Interviewer: A tyrosine sits among the charged and oily side chains of this mostly helical site on an HPt domain-containing protein from an Armatimonadota bacterium.

The target sequence is: MTEQINRDQNWLNEARSRYIESGSKKISDLEQAIEEVKSDPENKNQKRRLGRLLHNLIGSGASYGFPEISEIARYMAECIKSKSKNEPRLDEETIKNLQRSLNRLRDLFKKLQAQ

The starting nanobody is: QVQLQESGGGLVQAGGSLRLSCAASGNTSSINIMGWYRQAPGKERELVASITFTGTTYYADSVKGRFTISRDNAKNTVYLQMNSLKPEDTAVYYCAADDNFFGSGGRLRPEHVGYWGQGTQVTVSS

Backbone model:
Amino acid sequence: MTEQINRDQNWLNEARSRYIESGSKKISDLEQAIEEVKSDPENKNQKRRLGRLLHNLIGSGASYGFPEISEIARYMAECIKSKSKNEPRLDEETIKNLQRSLNRLRDLFKKLQAQ
Amino acid sequence: QVQLQESGGGLVQAGGSLRLSCAASGNTSSINIMGWYRQAPGKERELVASITFTGTTYYADSVKGRFTISRDNAKNTVYLQMNSLKPEDTAVYYCAADDNFFGSGGRLRPEHVGYWGQGTQVTVSS
């Protein structure tokens, strides 16, 4: 329970802080990906890119100790995979649901950044 | 700001059913958990049921098995289906929501409520 343990805890806190600090970029990337799916709905690549961003966020949220980030990202991922994977188009209700969930993520990152 | 609007209250005979609705408007992305509290005459307000936007639910023991909470995220609306109503369920029912609370589980504790509805009366006659 010595200085080495204190240094390890410091490193983890700094890593978590840098993760939260990167929240603006994560939100911007998701916003762009949702807009691309909305504006180019027959393009499977756009939906696939959105899925990758969400998958990465699910993993990273849990890994850095922010399960609420992972929960929101998992909800969004479920929204986009409820149809056949050969059907690229997401309906208007799904797009609105993704946009609302993005706003929840934005607010969560803001709250965590203010801590 | 968020506004919560309840509907669906009324008078019903014991054994009957009612469905309450609560629509949220305004900055609804600040809401993660919505639910229902109730207050009977002379009693403290108590949590009845709550639900997160991802679908995780909480029920008070007194209503478990009889009440079902559900949520339509597209409409920002929560519903409370109340079956097998008893005179003991008579109360003013208040819609409640958090304000940017990111906690675990589906339970909307009173210290995390940020918004209250005006209440709707439910009266169960014997």

How do they meet?

Designer: That tyrosine is target Y75, touched by the binder's CDR2 residues F53 and T54. Binder F102, in CDR3, lies against target E68, I72, D107, L108 and K111. Numbering runs sequentially along each chain. The structures, and whether a change helps, harms or preserves binding, are computed rather than measured.

Interviewer: The first candidate changes the binder's S to G at position 29 and T to Q at position 54.

Designer: It ranks worse, with no reliable pose. Binder S29 only grazes the target, but T54 hydrogen-bonds to target E71, which longer glutamine may do less easily.

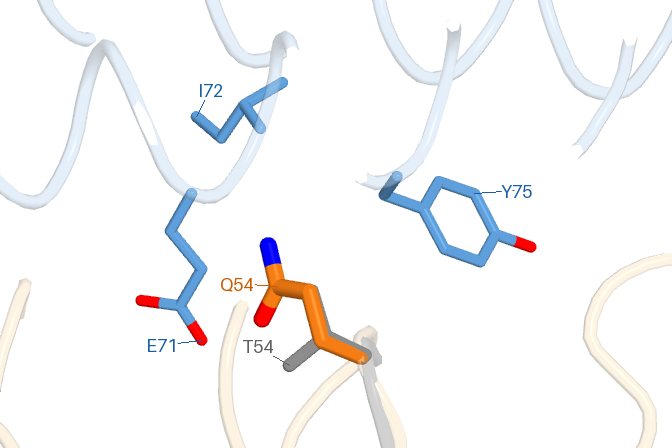
T to Q at position 54 near target E71 and Y75, with the old side chain gray, the new orange and target residues blue. In every panel, a dashed line is a polar contact in that particular model; the text counts only contacts that most of the models share.

Interviewer: What about F to L at position 53 and T to I at position 54?

Designer: That also ranks lower than the start. Its placement is uncertain, but it gives up a ring against target I72, Y75 and R104, and the hydroxyl beside E71.

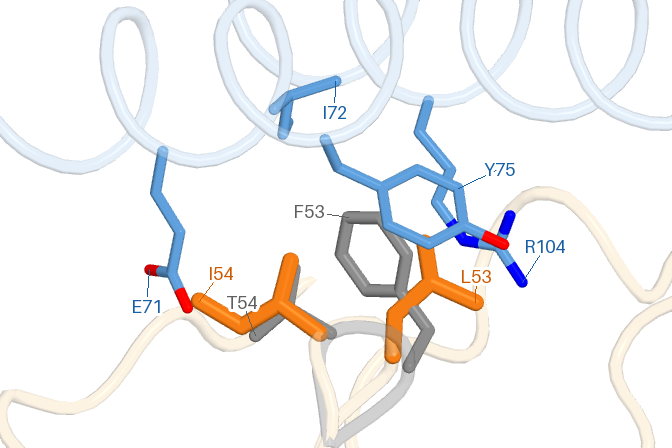
F to L at position 53 and T to I at position 54, near target E71, Y75 and R104.

Interviewer: S to N at position 30, with F to K at position 102?

Designer: It is less likely to bind, by the model. Binder S30 has no steady contact, so I suspect the lysine, which replaces a ring beside target L108 and positive K111.

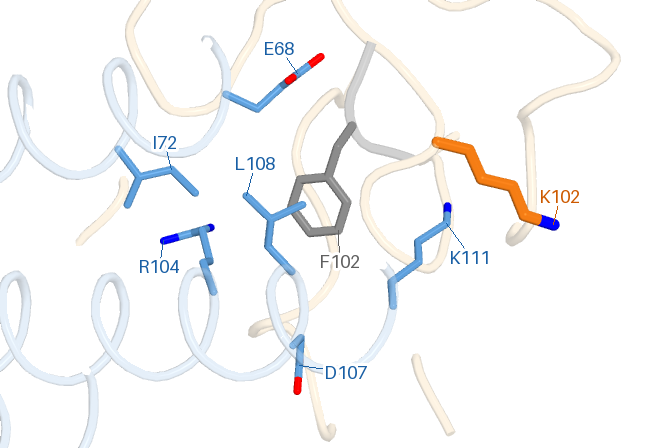
F to K at position 102, near target E68, L108 and K111.

Interviewer: Take S to A at position 29, I to V at position 31, N to R at position 100 and F to D at position 101.

Designer: The candidate ranks worse. Binder I31 and N100 make backbone hydrogen bonds to target R104 and K111, respectively. Arginine might repel K111, but no change is isolated.

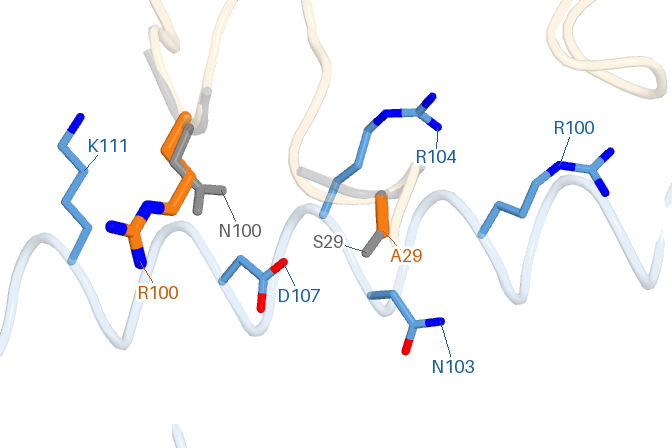
S to A at position 29 and N to R at position 100, near target R104 and K111.

Interviewer: And F to Y at position 53, T to R at position 56, Y to N at position 58 and H to G at position 112?

Designer: This ranks far better and becomes the best design so far. Binder Y53 keeps the ring's packing and adds hydrogen bonds to the side chain and backbone of target S101. Binder R56 forms a salt bridge with target E71, where threonine had no steady contact. Binder D99 also pairs with target K111, while binder N73 and N100 lose their hydrogen bonds to target Y75 and K111. Positions 58 and 112 stay out of steady contact, so Y53 and R56 are the likelier contributors.

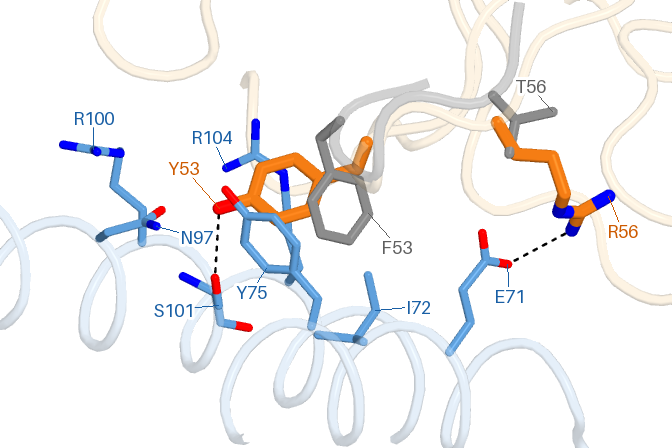
F to Y at position 53 and T to R at position 56, near target E71, Y75 and S101.

Interviewer: T to Y at position 28, Y to E at position 53, F to M at position 102 and G to D at position 103?

Designer: It ranks far below the best design so far, without a dependable pose. Two packing rings disappear, and aspartate may be repelled by target E68, which the binder's G103 backbone had bonded.

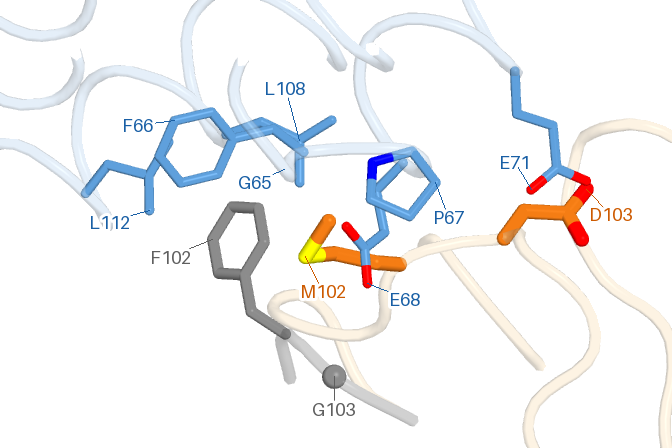
F to M at position 102 and G to D at position 103, near target E68 and L108.

Interviewer: How about T to N at position 54 and R to T at position 56?

Designer: That is far less likely to bind, by the model. Both original residues hold target E71, and neutral threonine cannot replace the salt bridge.

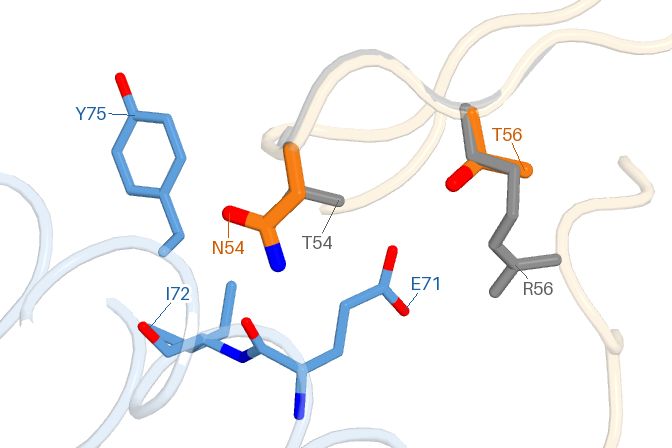
T to N at position 54 and R to T at position 56, near target E71 and Y75.

Interviewer: F to V at position 101, with P to R at position 110?

Designer: It ranks higher, and both CDR3 changes carry forward. Their own contacts don't explain why: binder position 101 still just brushes target E68, and 110 has no steady partner. Elsewhere, binder T28 and S30 gain backbone hydrogen bonds to target R104 and K111, while binder S29, T54 and F102 each lose contact with part of the site.

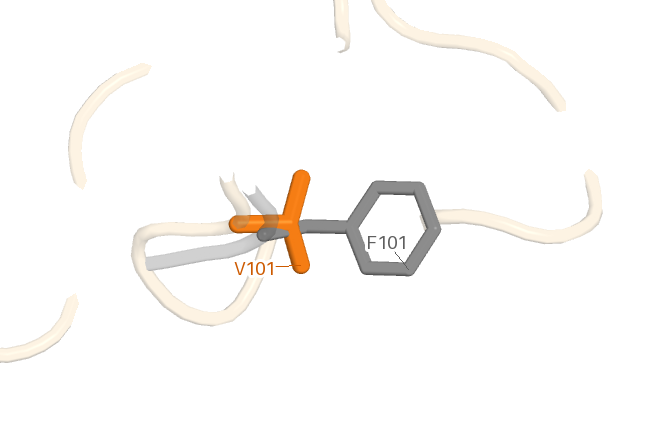
F to V at binder position 101.

Interviewer: Consider Y to F at position 53, T to F at position 54, R to T at position 56 and D to N at position 99.

Designer: The candidate ranks far worse. It removes the hydroxyls facing target S101 and E71 and the charges paired with E71 and K111, any of which could matter.

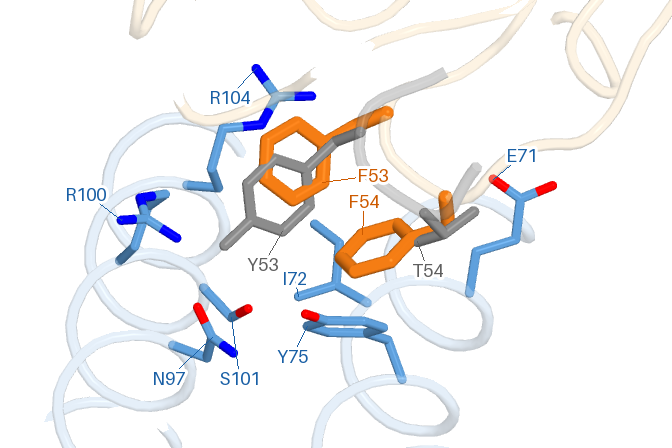
Y to F at position 53 and T to F at position 54, near target E71, Y75 and S101.

Interviewer: V to N at position 101?

Designer: It ranks far lower and has no trustworthy pose. Valine's faint contact with target E68 doesn't explain that; perhaps asparagine alters the loop's shape.

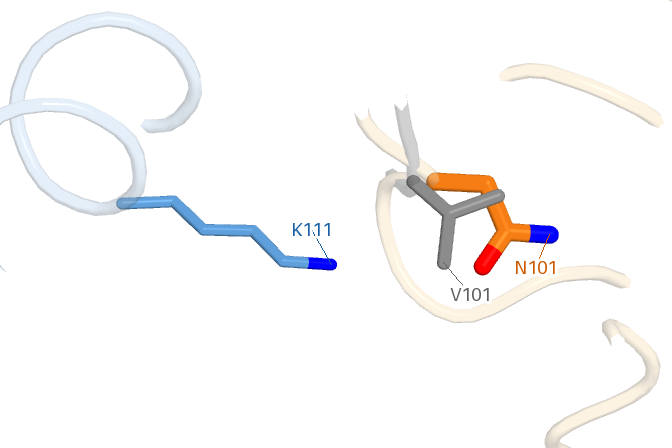
V to N at position 101, near target K111.

Interviewer: S to E at position 104?

Designer: By the model, binding is far less likely. This CDR3 serine skims target E68, so glutamate may bring two negative charges together.

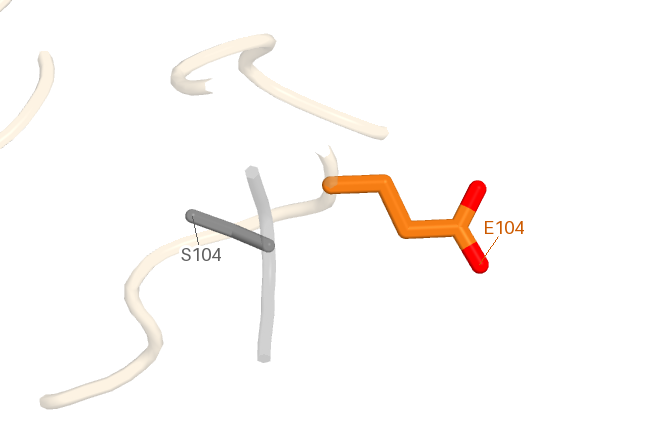
S to E at binder position 104.

Interviewer: What of T to W at position 28, S to R at position 30, T to I at position 54 and F to K at position 102?

Designer: That ranks far worse. Bulkier CDR1 residues might disturb the backbone bonds to target R104 and K111. The hydroxyl beside target E71 and the ring against L108 and L112 also go.

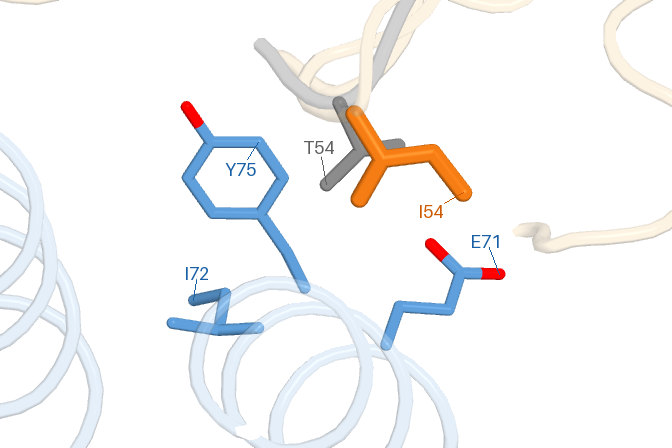
T to I at position 54, near target E71, I72 and Y75.

Interviewer: V to T at position 101?

Designer: It ranks about the same, so valine stays. Both only graze target E68, with small contact trades elsewhere. Threonine shares valine's branched shape, which may be why it is tolerated where asparagine is not.

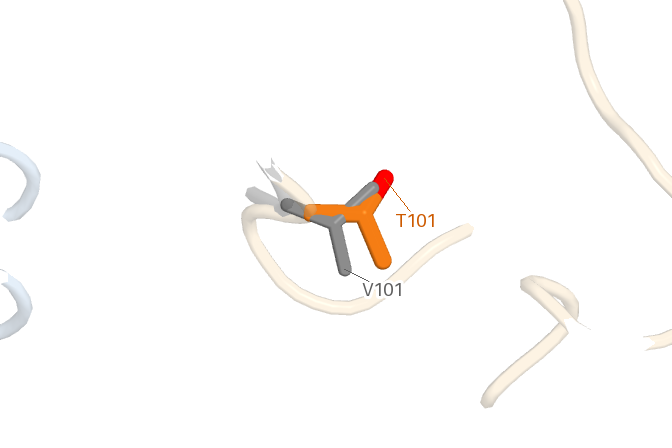
V to T at binder position 101.

Interviewer: T to I at position 52 and S to D at position 104?

Designer: The pair ranks far lower. The original residues lightly touch target E71 and E68, respectively. Another acid near E68 fits the repulsion idea, though isoleucine could contribute.

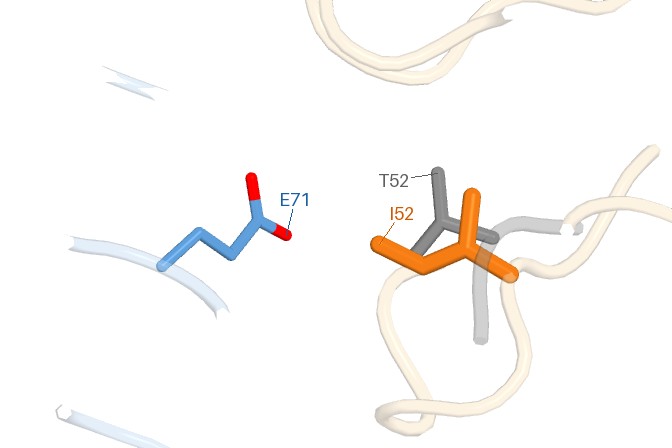
T to I at position 52, near target E71.

Interviewer: Take S to I at position 29, T to V at position 54, R to T at position 56 and D to E at position 99.

Designer: It ranks far worse, with no clear placement. The polar partners of target E71 are gone again, and larger side chains may fit poorly against target N103 and K111.

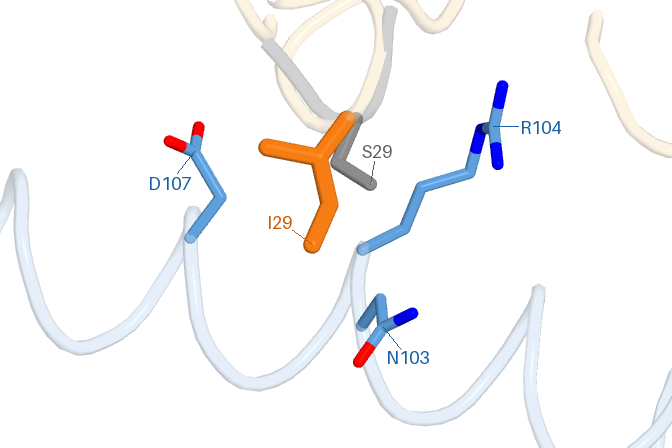
S to I at position 29, near target N103, R104 and D107.

Interviewer: S to T at position 30, with Y to I at position 53?

Designer: The model finds it far less likely to bind. Threonine could keep the backbone bond to target K111, so I suspect isoleucine, which lacks tyrosine's flat ring and its hydroxyl for target N97 and S101.

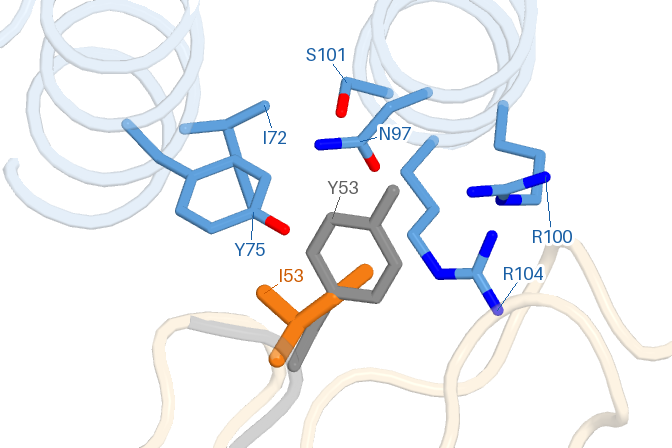
Y to I at position 53, near target Y75, N97 and S101.

Interviewer: N to S at position 100?

Designer: This ranks lower. Binder N100 hydrogen-bonds to target D107 and rests against L108 and K111, whereas shorter serine merely brushes target R104. New packing by binder V101 apparently doesn't compensate, and binder T28 and G103 lose backbone bonds.

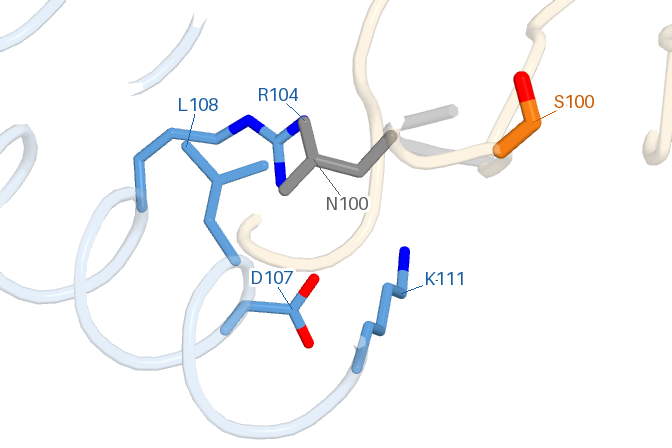
N to S at position 100, near target D107, L108 and K111.

Interviewer: G to R at position 103?

Designer: It ranks better and is kept. Glycine's backbone bond to target E68 disappears and arginine finds no steady partner, so direct contacts don't explain it. Binder T54 gains packing against target I72, and binder V101 against target E68. A positive charge may also suit this acidic neighborhood.

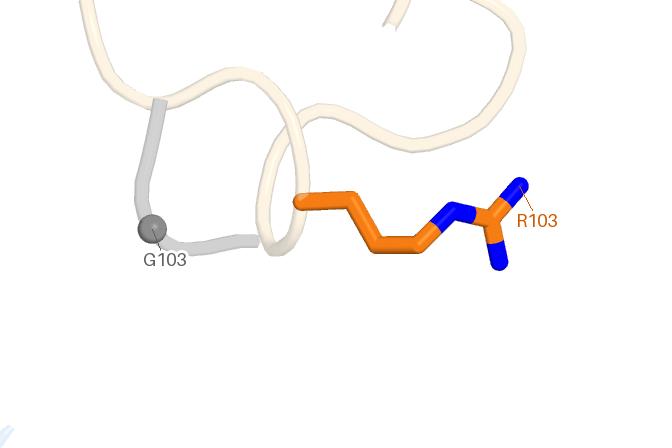
G to R at binder position 103.

Interviewer: Which design is best overall?

Designer: That one, which ranks far above the start and has a confidently predicted interface. It carries Y53, R56, N58, V101, R103, R110 and G112.

Its sequence is: QVQLQESGGGLVQAGGSLRLSCAASGNTSSINIMGWYRQAPGKERELVASITYTGRTNYADSVKGRFTISRDNAKNTVYLQMNSLKPEDTAVYYCAADDNVFRSGGRLRREGVGYWGQGTQVTVSS

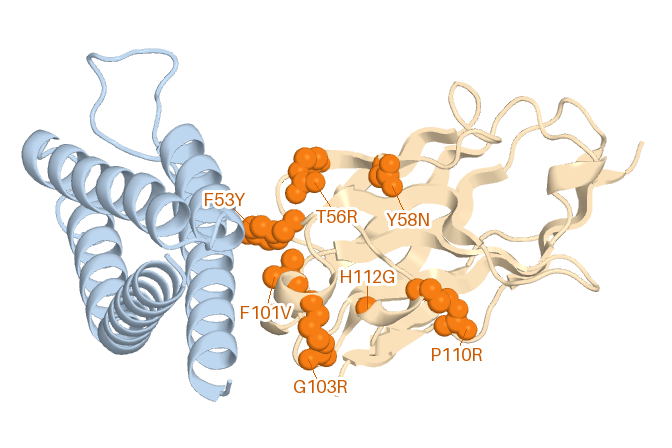
The final complex, with the target pale blue, the binder pale orange and side chains that differ from the start as orange spheres.

Interviewer: So what does this target want from a binder?

Designer: In CDR2, the predictions favor tyrosine at 53, packing against target Y75 and R104 while bonding to S101, with threonine at 54 and arginine at 56 holding target E71. In CDR3, they favor aspartate at 99 near target K111, asparagine over serine at 100, valine or threonine at 101, and an aromatic ring at 102 against target L108 and L112. Arginine is preferred to glycine at 103. Small CDR1 residues add backbone bonds to target R104 and K111.

Many of these preferences are inferred from grouped changes. With that caution, the predictions argue against removing the binder's rings at 53 and 102, putting asparagine at its position 101 or an acid at its position 104, and leaving target E71 without polar partners.